# Tuning a helical minibinder against a CENP-V/GFA domain

Target, a bacterial CENP-V/GFA domain-containing protein: MTLPNFPIEGGCRCGRISFRLSEAPWSETACHCHGCQKMTGSAFSTTLVMPLSGFELIAGDTVIGGLHGEHVHHHHCDWCKSWVFTRPASDLGFVNVRATLLDDASWFAPWMETQTAEKLPWATTGARVSFDRFPAMEEYEGLIARYRSERAQ

Starting minibinder, 64 residues: LREEALKLIAKLEKFEEYPIVKKAVDIARVLKDAEDTPENQAKLLDLQDFAGAVGYYVINERSR

The predicted pose of the binder on its target:
């Protein structure tokens, strides 16, 4: 499926949090790690990696949940506990948005999957590229470019 | 704990010119020899989340 016309919106299960995405993502990913399994209650997490300039909370305030780590913060609705987005504790210019919280997530498909070393044996995503952990640091620029090229088709 | 910390060091150490990456690597260096406790496992998991995200940060900084 092609990318939607931006802006698009999403929110938590109870509706108290809503957000808007105004730019194309840098990547569409699934992560199979045990942390993502525990945080979602599912086989993997689904992520739109968004430039921070393309992400806006339009209703509600989030709370920190999940691991409460020093470097990475997971943001949840304080009422329904939906995991909405994750970002570094410091502003690093991007935010990882849960793709299935979009009002219409039907266009989303994991293009890249990570942490397959921890995947459930039956879980498949259809991703075009797979990593047992994460890409090497040198690969990210090429992966973003390839994702954008393939998405344009 | 030790094996996972070594993997993080190997991934990140040549990007220590970025202070936030250096801070993460320094913590991983402590963890590789640390006791395997729930607290240290949580620190490792936090750094693994960071390592999965940091590639996007480095690309963004280099494009400025």
């Amino acid at each position: 499926m092609t990318l939607p016309n931006f802006p698009i919106e999403g929110g938590c299960r109870c509706g108290r949090i809503s957000f808007r995405l105004s730019e194309a993502p840098w990547s569409e990913t699934a992560c199979h790690c045990h942390g993502c399994q525990k945080m979602t209650g599912s086989a993997f997490s689904t992520t739109l990696v968004m430039p921070l300039s393309g992400f806006e909370l339009i209703a509600g305030d989030t709370v920190i949940g999940g691991l409460h780590g020093e470097h990475v913060h997971h943001h949840h609705c304080d009422w329904c506990k939906s995991w909405v987005f994750t970002r570094p504790a410091s502003d690093l210019g991007f935010v990882n948005v849960r793709a299935t919280l979009l009002d219409d997530a039907s266009w989303f498909a994991p293009w890249m999957e990570t942490q397959t070393a921890e995947k459930l044996p039956w879980a498949t995503t259809g991703a075009r590229v797979s990593f047992d952990r994460f890409p090497a640091m040198e690969e990210y620029e090429g992966l973003i470019a390839r994702y954008r090229s393939e998405r344009a088709q | 704990l030790r094996e996972e910390a070594l993997k993080l060091i190997a991934k990140l150490e040549k990007f220590e010119e970025y202070p936030i990456v250096k801070k993460a690597v320094d913590i991983a260096r402590v963890l590789k020899d640390a006791e395997d406790t729930p607290e240290n496992q949580a620190k490792l998991l936090d750094l693994q989340d960071f390592a999965g995200a940091v590639g996007y940060y480095v690309i963004n900084e280099r494009s400025r």

The binder's third helix lies across target strands bearing Trp26, Val72 and Phe94, flanked by the target's His71 loop and Met137 helix. Structures and binding changes here are all computed, and no measurement confirms them. Each mutant is built on the template, meaning the best design so far.

## The His71 loop and central strands

Binder Asp46 hydrogen-bonds to target His71 and the backbone from Glu70 to Val72, while binder Gly55 grazes target Met137 and Tyr140. Which way does binding move with D46G and G55K?

Result: Sharply downward, in the prediction. The mutant has no reliably placed complex, and the template stays. Lost hydrogen bonds, crowding by the lysine, or both could be responsible.

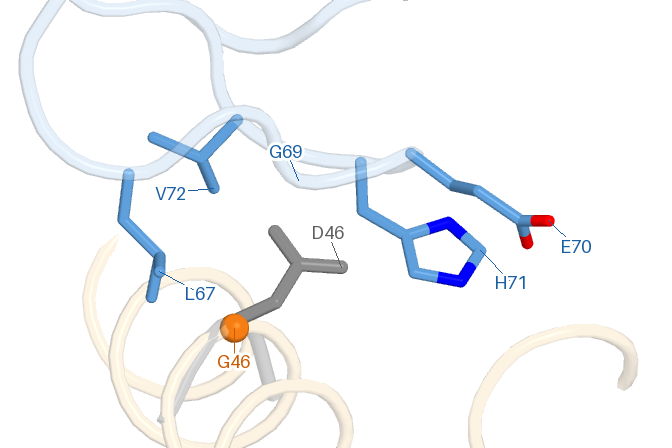
D46G, with the old side chain gray, the new residue orange, and target Leu67 and Gly69 to Val72 blue. Here and below, any dashes link polar atoms that lie close in one sampled model; the discussion ignores those that don't recur across predictions.

Binder Lys11 hydrogen-bonds to the backbone of target Pro135, and binder Leu47 rests on target His71. What change in affinity follows K11E and L47N?

Result: Predicted affinity holds about steady, and neither is kept. Glu11 forms a salt bridge with target Arg133. Target His71 loses its contact with position 47 and a hydrogen bond from binder Asp46, but meets binder Ile27. Gains and losses may cancel.

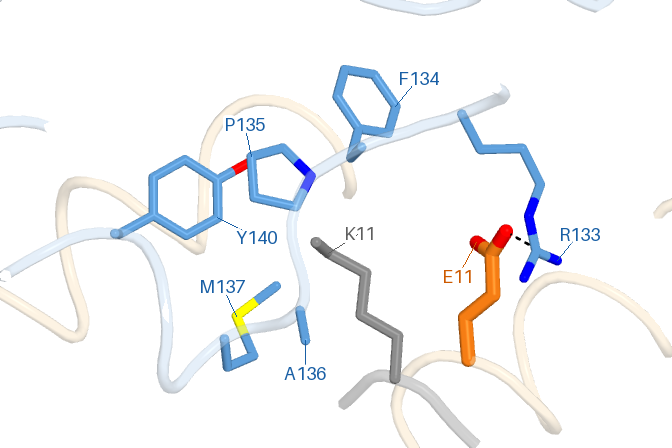
K11E beside target Arg133, Pro135 and Met137.

Binder Ala53, midway along the third helix, touches target Phe94. How would binding shift with A53W?

Result: It is predicted to stay about level, so the template stands. Tryptophan also reaches target Thr86, Arg87, Pro88 and Asn96, but the cost of fitting its large ring may offset the added surface.

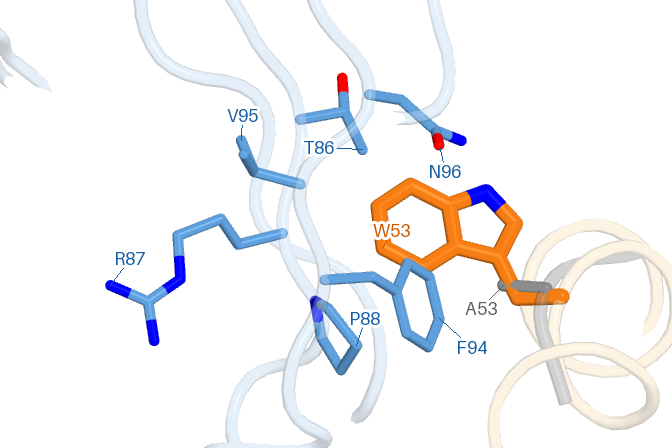
A53W among target Thr86, Arg87, Pro88, Phe94 and Asn96.

## Around Arg133 and Met137

Glu4, in the binder's first helix, has no lasting target contact. Does the E4I mutant hold on as well as the template?

Result: Yes, about as well in the model, and it is set aside. Isoleucine finds no partner either, suggesting that this position lies outside the interface.

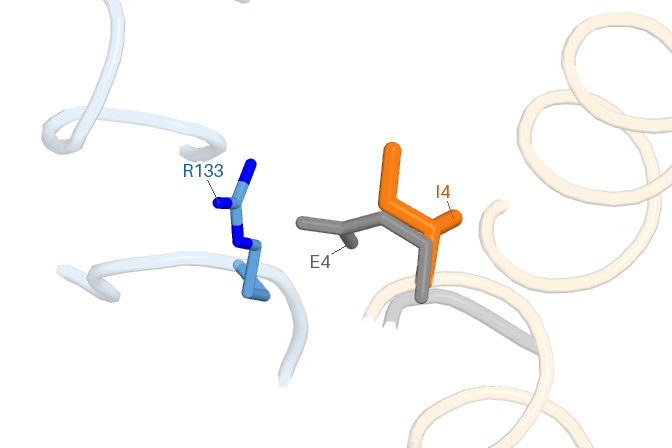
E4I with target Arg133.

Binder Phe15, in a loop, lies against target Met137. In which direction does binding go when F15Y joins E4L, at the noncontacting Glu4?

Result: No clear change is predicted, and neither is retained. Tyr15 keeps the Met137 contact and hydrogen-bonds to target Glu138, while Leu4 stays unengaged. The new bond may merely replace one with water.

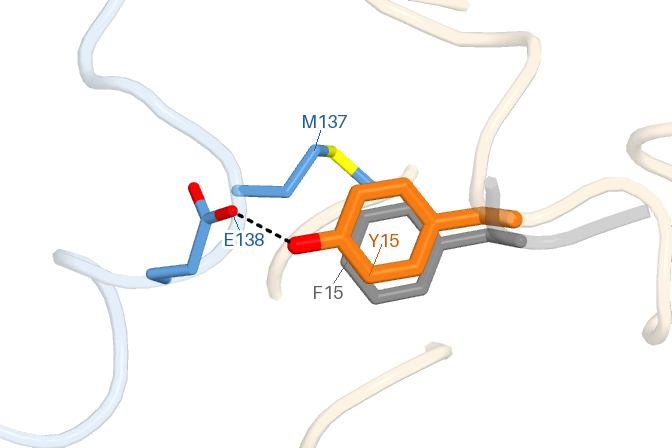
F15Y beside target Met137 and Glu138.

Val54, in the binder's third helix, also touches target Met137. What does V54A do to affinity?

Result: Predicted affinity rises, and this mutant becomes the template. Alanine still reaches Met137, binder Lys11 gains a hydrogen bond to target Tyr140, and binder Tyr57 meets target Phe94. Alanine is smaller than valine and better suited to a helix, which may help the binder settle.

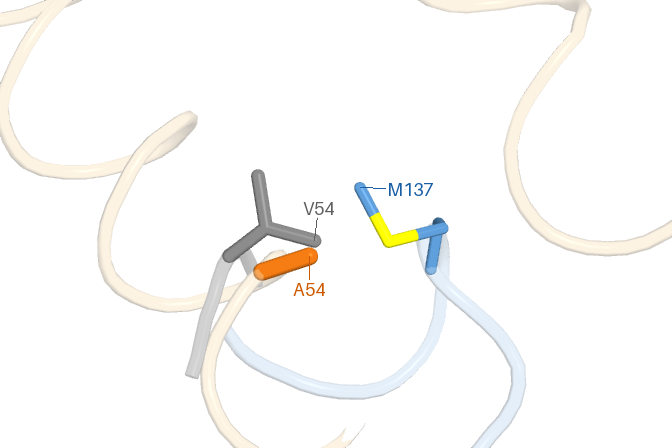
V54A next to target Met137.

## The loop backbone and aromatic surface

Binder Asp46 sits against target Gly69 and His71, hydrogen-bonding to the neighboring backbone. How would binding respond to D46Y alone?

Result: It is predicted to weaken greatly, leaving no dependable docking arrangement, so Asp46 stays. A compact carboxylate can accept hydrogen bonds from adjacent backbone amides, a fit that bulky tyrosine probably cannot reproduce.

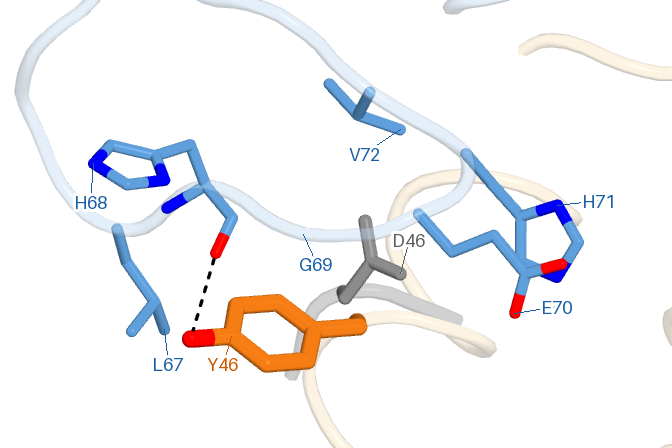
D46Y beside target Leu67 to Val72.

Ile20, in the binder's second helix, only brushes target His71 and Ser90, while binder Ala53 touches target Phe94. With I20E and A53L, does the binder hold on as well as before?

Result: Yes, and far better by prediction, so both enter the template. Leu53 nestles among target Val72, Pro88 and Phe94, and Glu20 lies against target Leu92. Leucine plausibly fills this hydrophobic patch without tryptophan's bulk, though neither mutation is tested alone.

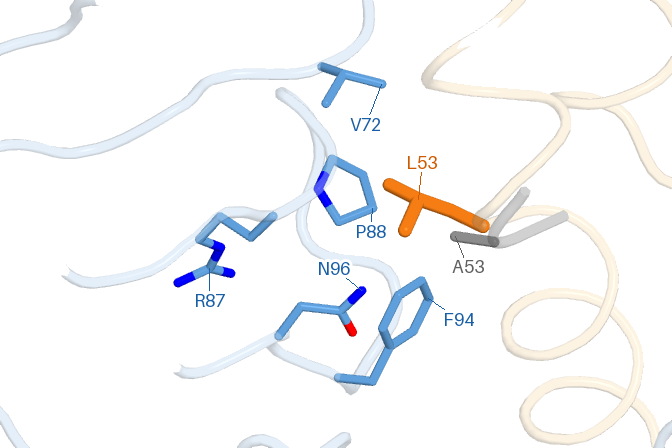
A53L among target Val72, Pro88 and Phe94.

Binder Tyr56 is surrounded by target Trp26, Val49, Phe94, Tyr140 and Ile144. Which direction does binding take with Y56G?

Result: Downward, as modelled binding deteriorates severely, and Tyr56 is retained. Glycine scarcely reaches Trp26 and Phe94. Removing the ring probably empties a hydrophobic pocket and may also loosen the third helix.

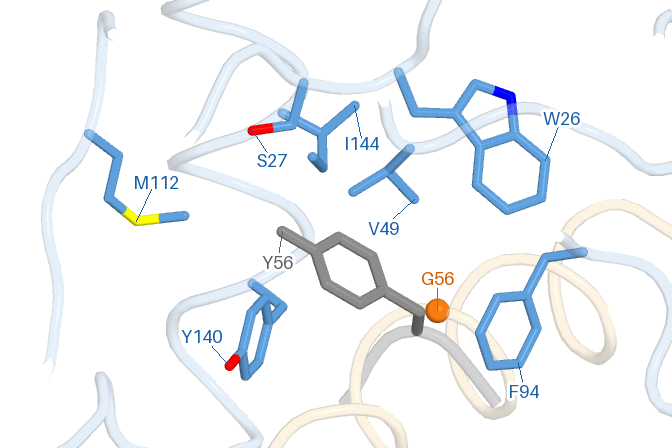
Y56G amid target Trp26, Val49, Phe94, Tyr140 and Ile144.

## Along the target helix

The methyl group of binder Ala54 rests on target Met137. How does affinity change with A54G?

Result: Predicted affinity falls steeply, and Ala54 stays. Glycine keeps only a glancing contact with Met137. Since valine also ranks below alanine, a methyl seems enough to supply packing and helix stability without crowding.

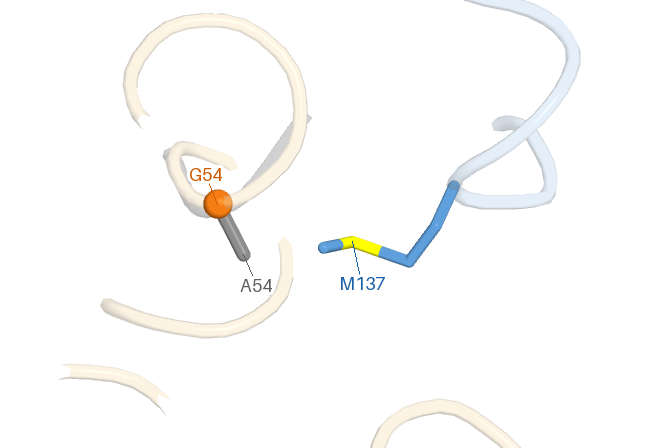
A54G next to target Met137.

Binder Leu47 leans on target His71, and binder Val58 just skims target Met137. How would binding shift with L47A and V58M?

Result: It would be expected to weaken, so both are dropped. Ala47 loses touch with His71. Met58 presses on Met137, which no longer packs against binder Ala54. Either the lost leucine contact or competition from the longer methionine could explain the decline.

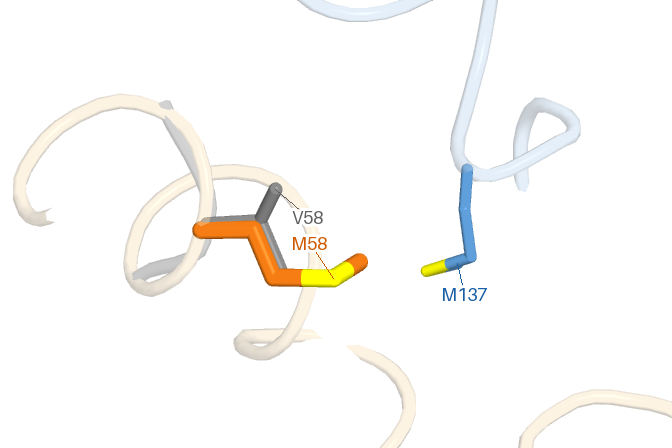
V58M beside target Met137.

Binder Ile59 contacts Tyr140, Glu141 and Ile144 on the target helix. Does the I59A mutant keep its grip?

Result: Yes, and the computed grip is better, making this the new template. Alanine retains the Tyr140 and Glu141 contacts, and binder Arg62 forms a salt bridge with Glu141. The smaller side chain may let these opposite charges approach.

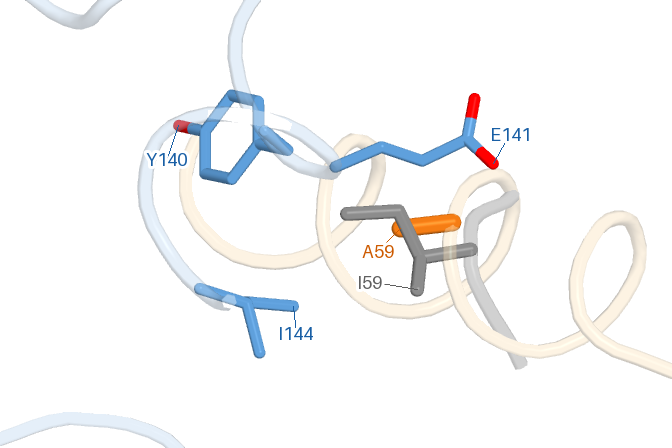
I59A facing target Tyr140, Glu141 and Ile144.

## Across the third helix's footprint

Binder Asp46 hydrogen-bonds to the target's His71 loop, and binder Asn60 touches target Trp26. Which way does binding go with D46F and N60M?

Result: Far downward, as predicted by the model, and neither is kept. Phe46 lies against target Leu67, His68 and Gly69 without aspartate's hydrogen bonds. Met60 adds target Leu92 and Gly93, while binder Tyr56 loses Trp26. The D46Y outcome makes the missing aspartate a likely cause, though Met60 may contribute.

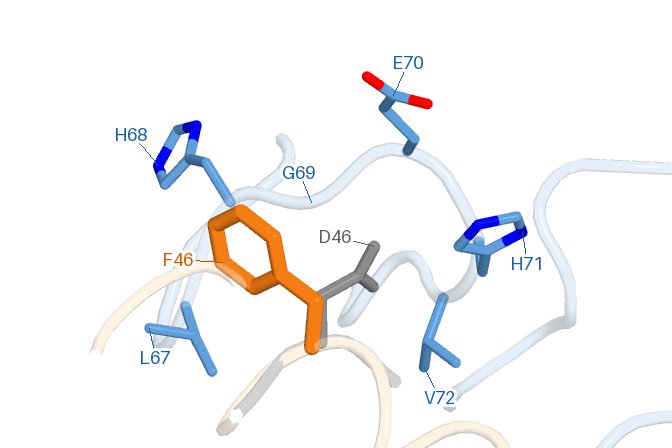
D46F beside target Leu67 to Val72.

Binder Gly55 makes only faint contact with target Met137 and Tyr140. What happens to affinity with G55V?

Result: Predicted affinity falls sharply, so glycine stays. Valine packs against both residues, but binder Ala54 loses Met137, Ala59 loses Tyr140, and Lys11 loses its hydrogen bond to target Pro135. The added side chain probably wedges the helices apart.

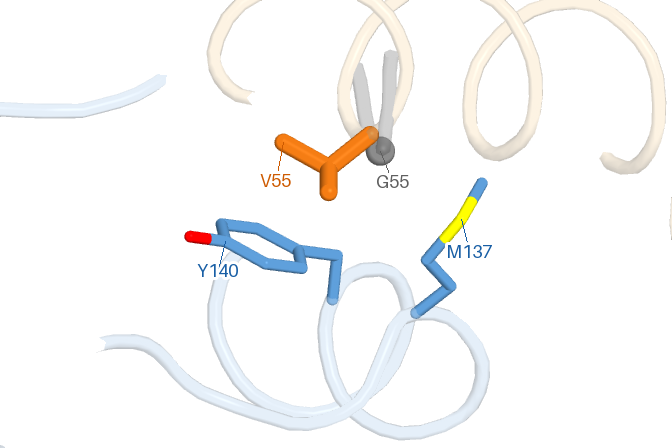
G55V facing target Met137 and Tyr140.

Binder Tyr57 rests on target Leu92, and binder Asn60 on target Trp26. How would binding respond to Y57R with N60W?

Result: It would be expected to weaken greatly, and the template stands. Arg57 still touches Leu92, and Trp60 spans target Trp26, Leu92 and Gly93, but binder Arg62 loses its salt bridge and Leu45 and Val58 lose their packing. Losses so far apart suggest a shifted helix, which either mutation could cause.

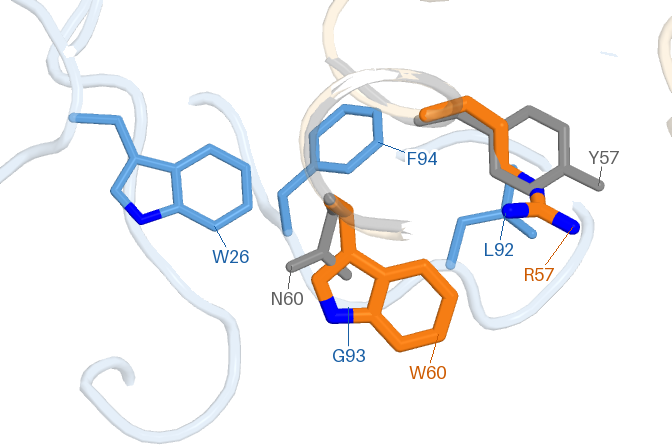
Y57R and N60W near target Trp26, Leu92, Gly93 and Phe94.

## The flanking loops

Binder Lys11 touches target Met137 and hydrogen-bonds to the Pro135 backbone, while binder Ile27, in the second helix, grazes target His71. With K11R and I27A, does the binder hold on as well?

Result: Yes, and better in the prediction, so both join the template. Arg11 keeps lysine's contacts, adding packing with target Phe134 and a hydrogen bond to target Tyr140, which also bonds to the binder's Gly52 backbone. Ala27 remains marginal. Arginine's broad, hydrogen-donating tip may explain the gain, but its effect is not isolated.

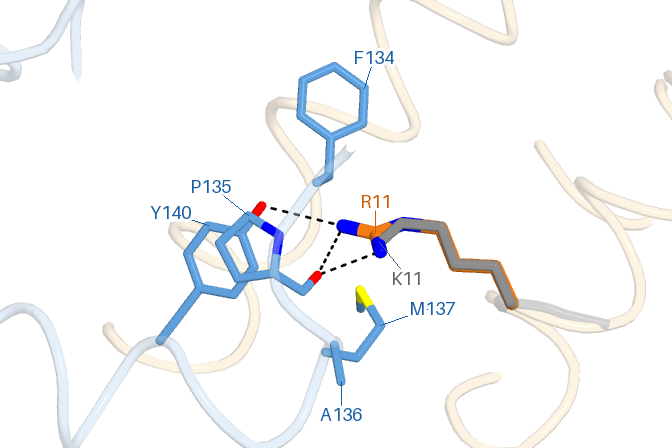
K11R among target Phe134, Pro135, Met137 and Tyr140.

Ala42, early in the binder's third helix, has no persistent target contact. What change in affinity comes with A42L?

Result: Predicted affinity is essentially unchanged, and Ala42 stays. Leucine only brushes target Leu67, probably burying too little surface to matter.

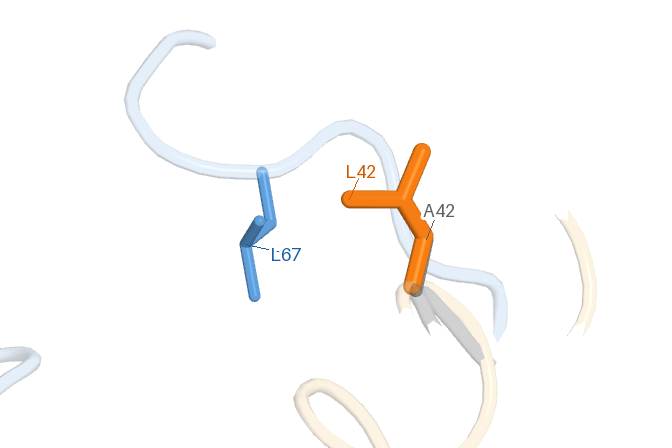
A42L near target Leu67.

## The whole interface

The best design carries K11R, I20E, I27A, A53L, V54A and I59A. Its complex is confidently modelled, and it is predicted to bind far better than the start.

Final sequence: LREEALKLIARLEKFEEYPEVKKAVDAARVLKDAEDTPENQAKLLDLQDFAGLAGYYVANERSR

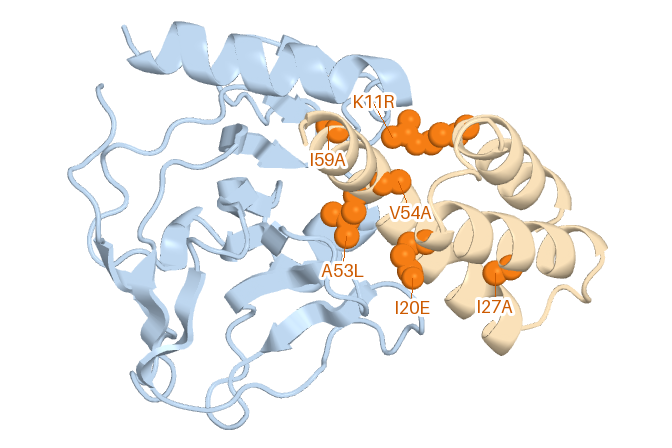
The final complex, with the target pale blue, the binder pale orange and side chains that differ from the start as orange spheres.

The predictions favor a third helix with a polar anchor and a hydrophobic center. Binder Asp46 supplies a carboxylate for the backbone of the target's His71 loop, and Tyr56 fills the pocket around target Trp26, Phe94 and Tyr140. Between them, a medium-sized hydrophobic residue, Leu53, is favored in combination with Glu20.

Facing the target helix, they favor small binder residues: alanine at 54 and 59 and glycine at 55, with Arg62 close to target Glu141. Binder Arg11, tested together with Ala27, offers hydrogen bonds to target Pro135 and Tyr140.

They argue against replacing binder Asp46, cutting 54 or 56 down to glycine, or adding bulk at 55. Larger residues at 60 and methionine at 58 also fare poorly, though only tested alongside other mutations. Hydrophobic residues at the outlying positions 4 and 42 bring no predicted benefit, and extra contacts alone are no sign of a better design.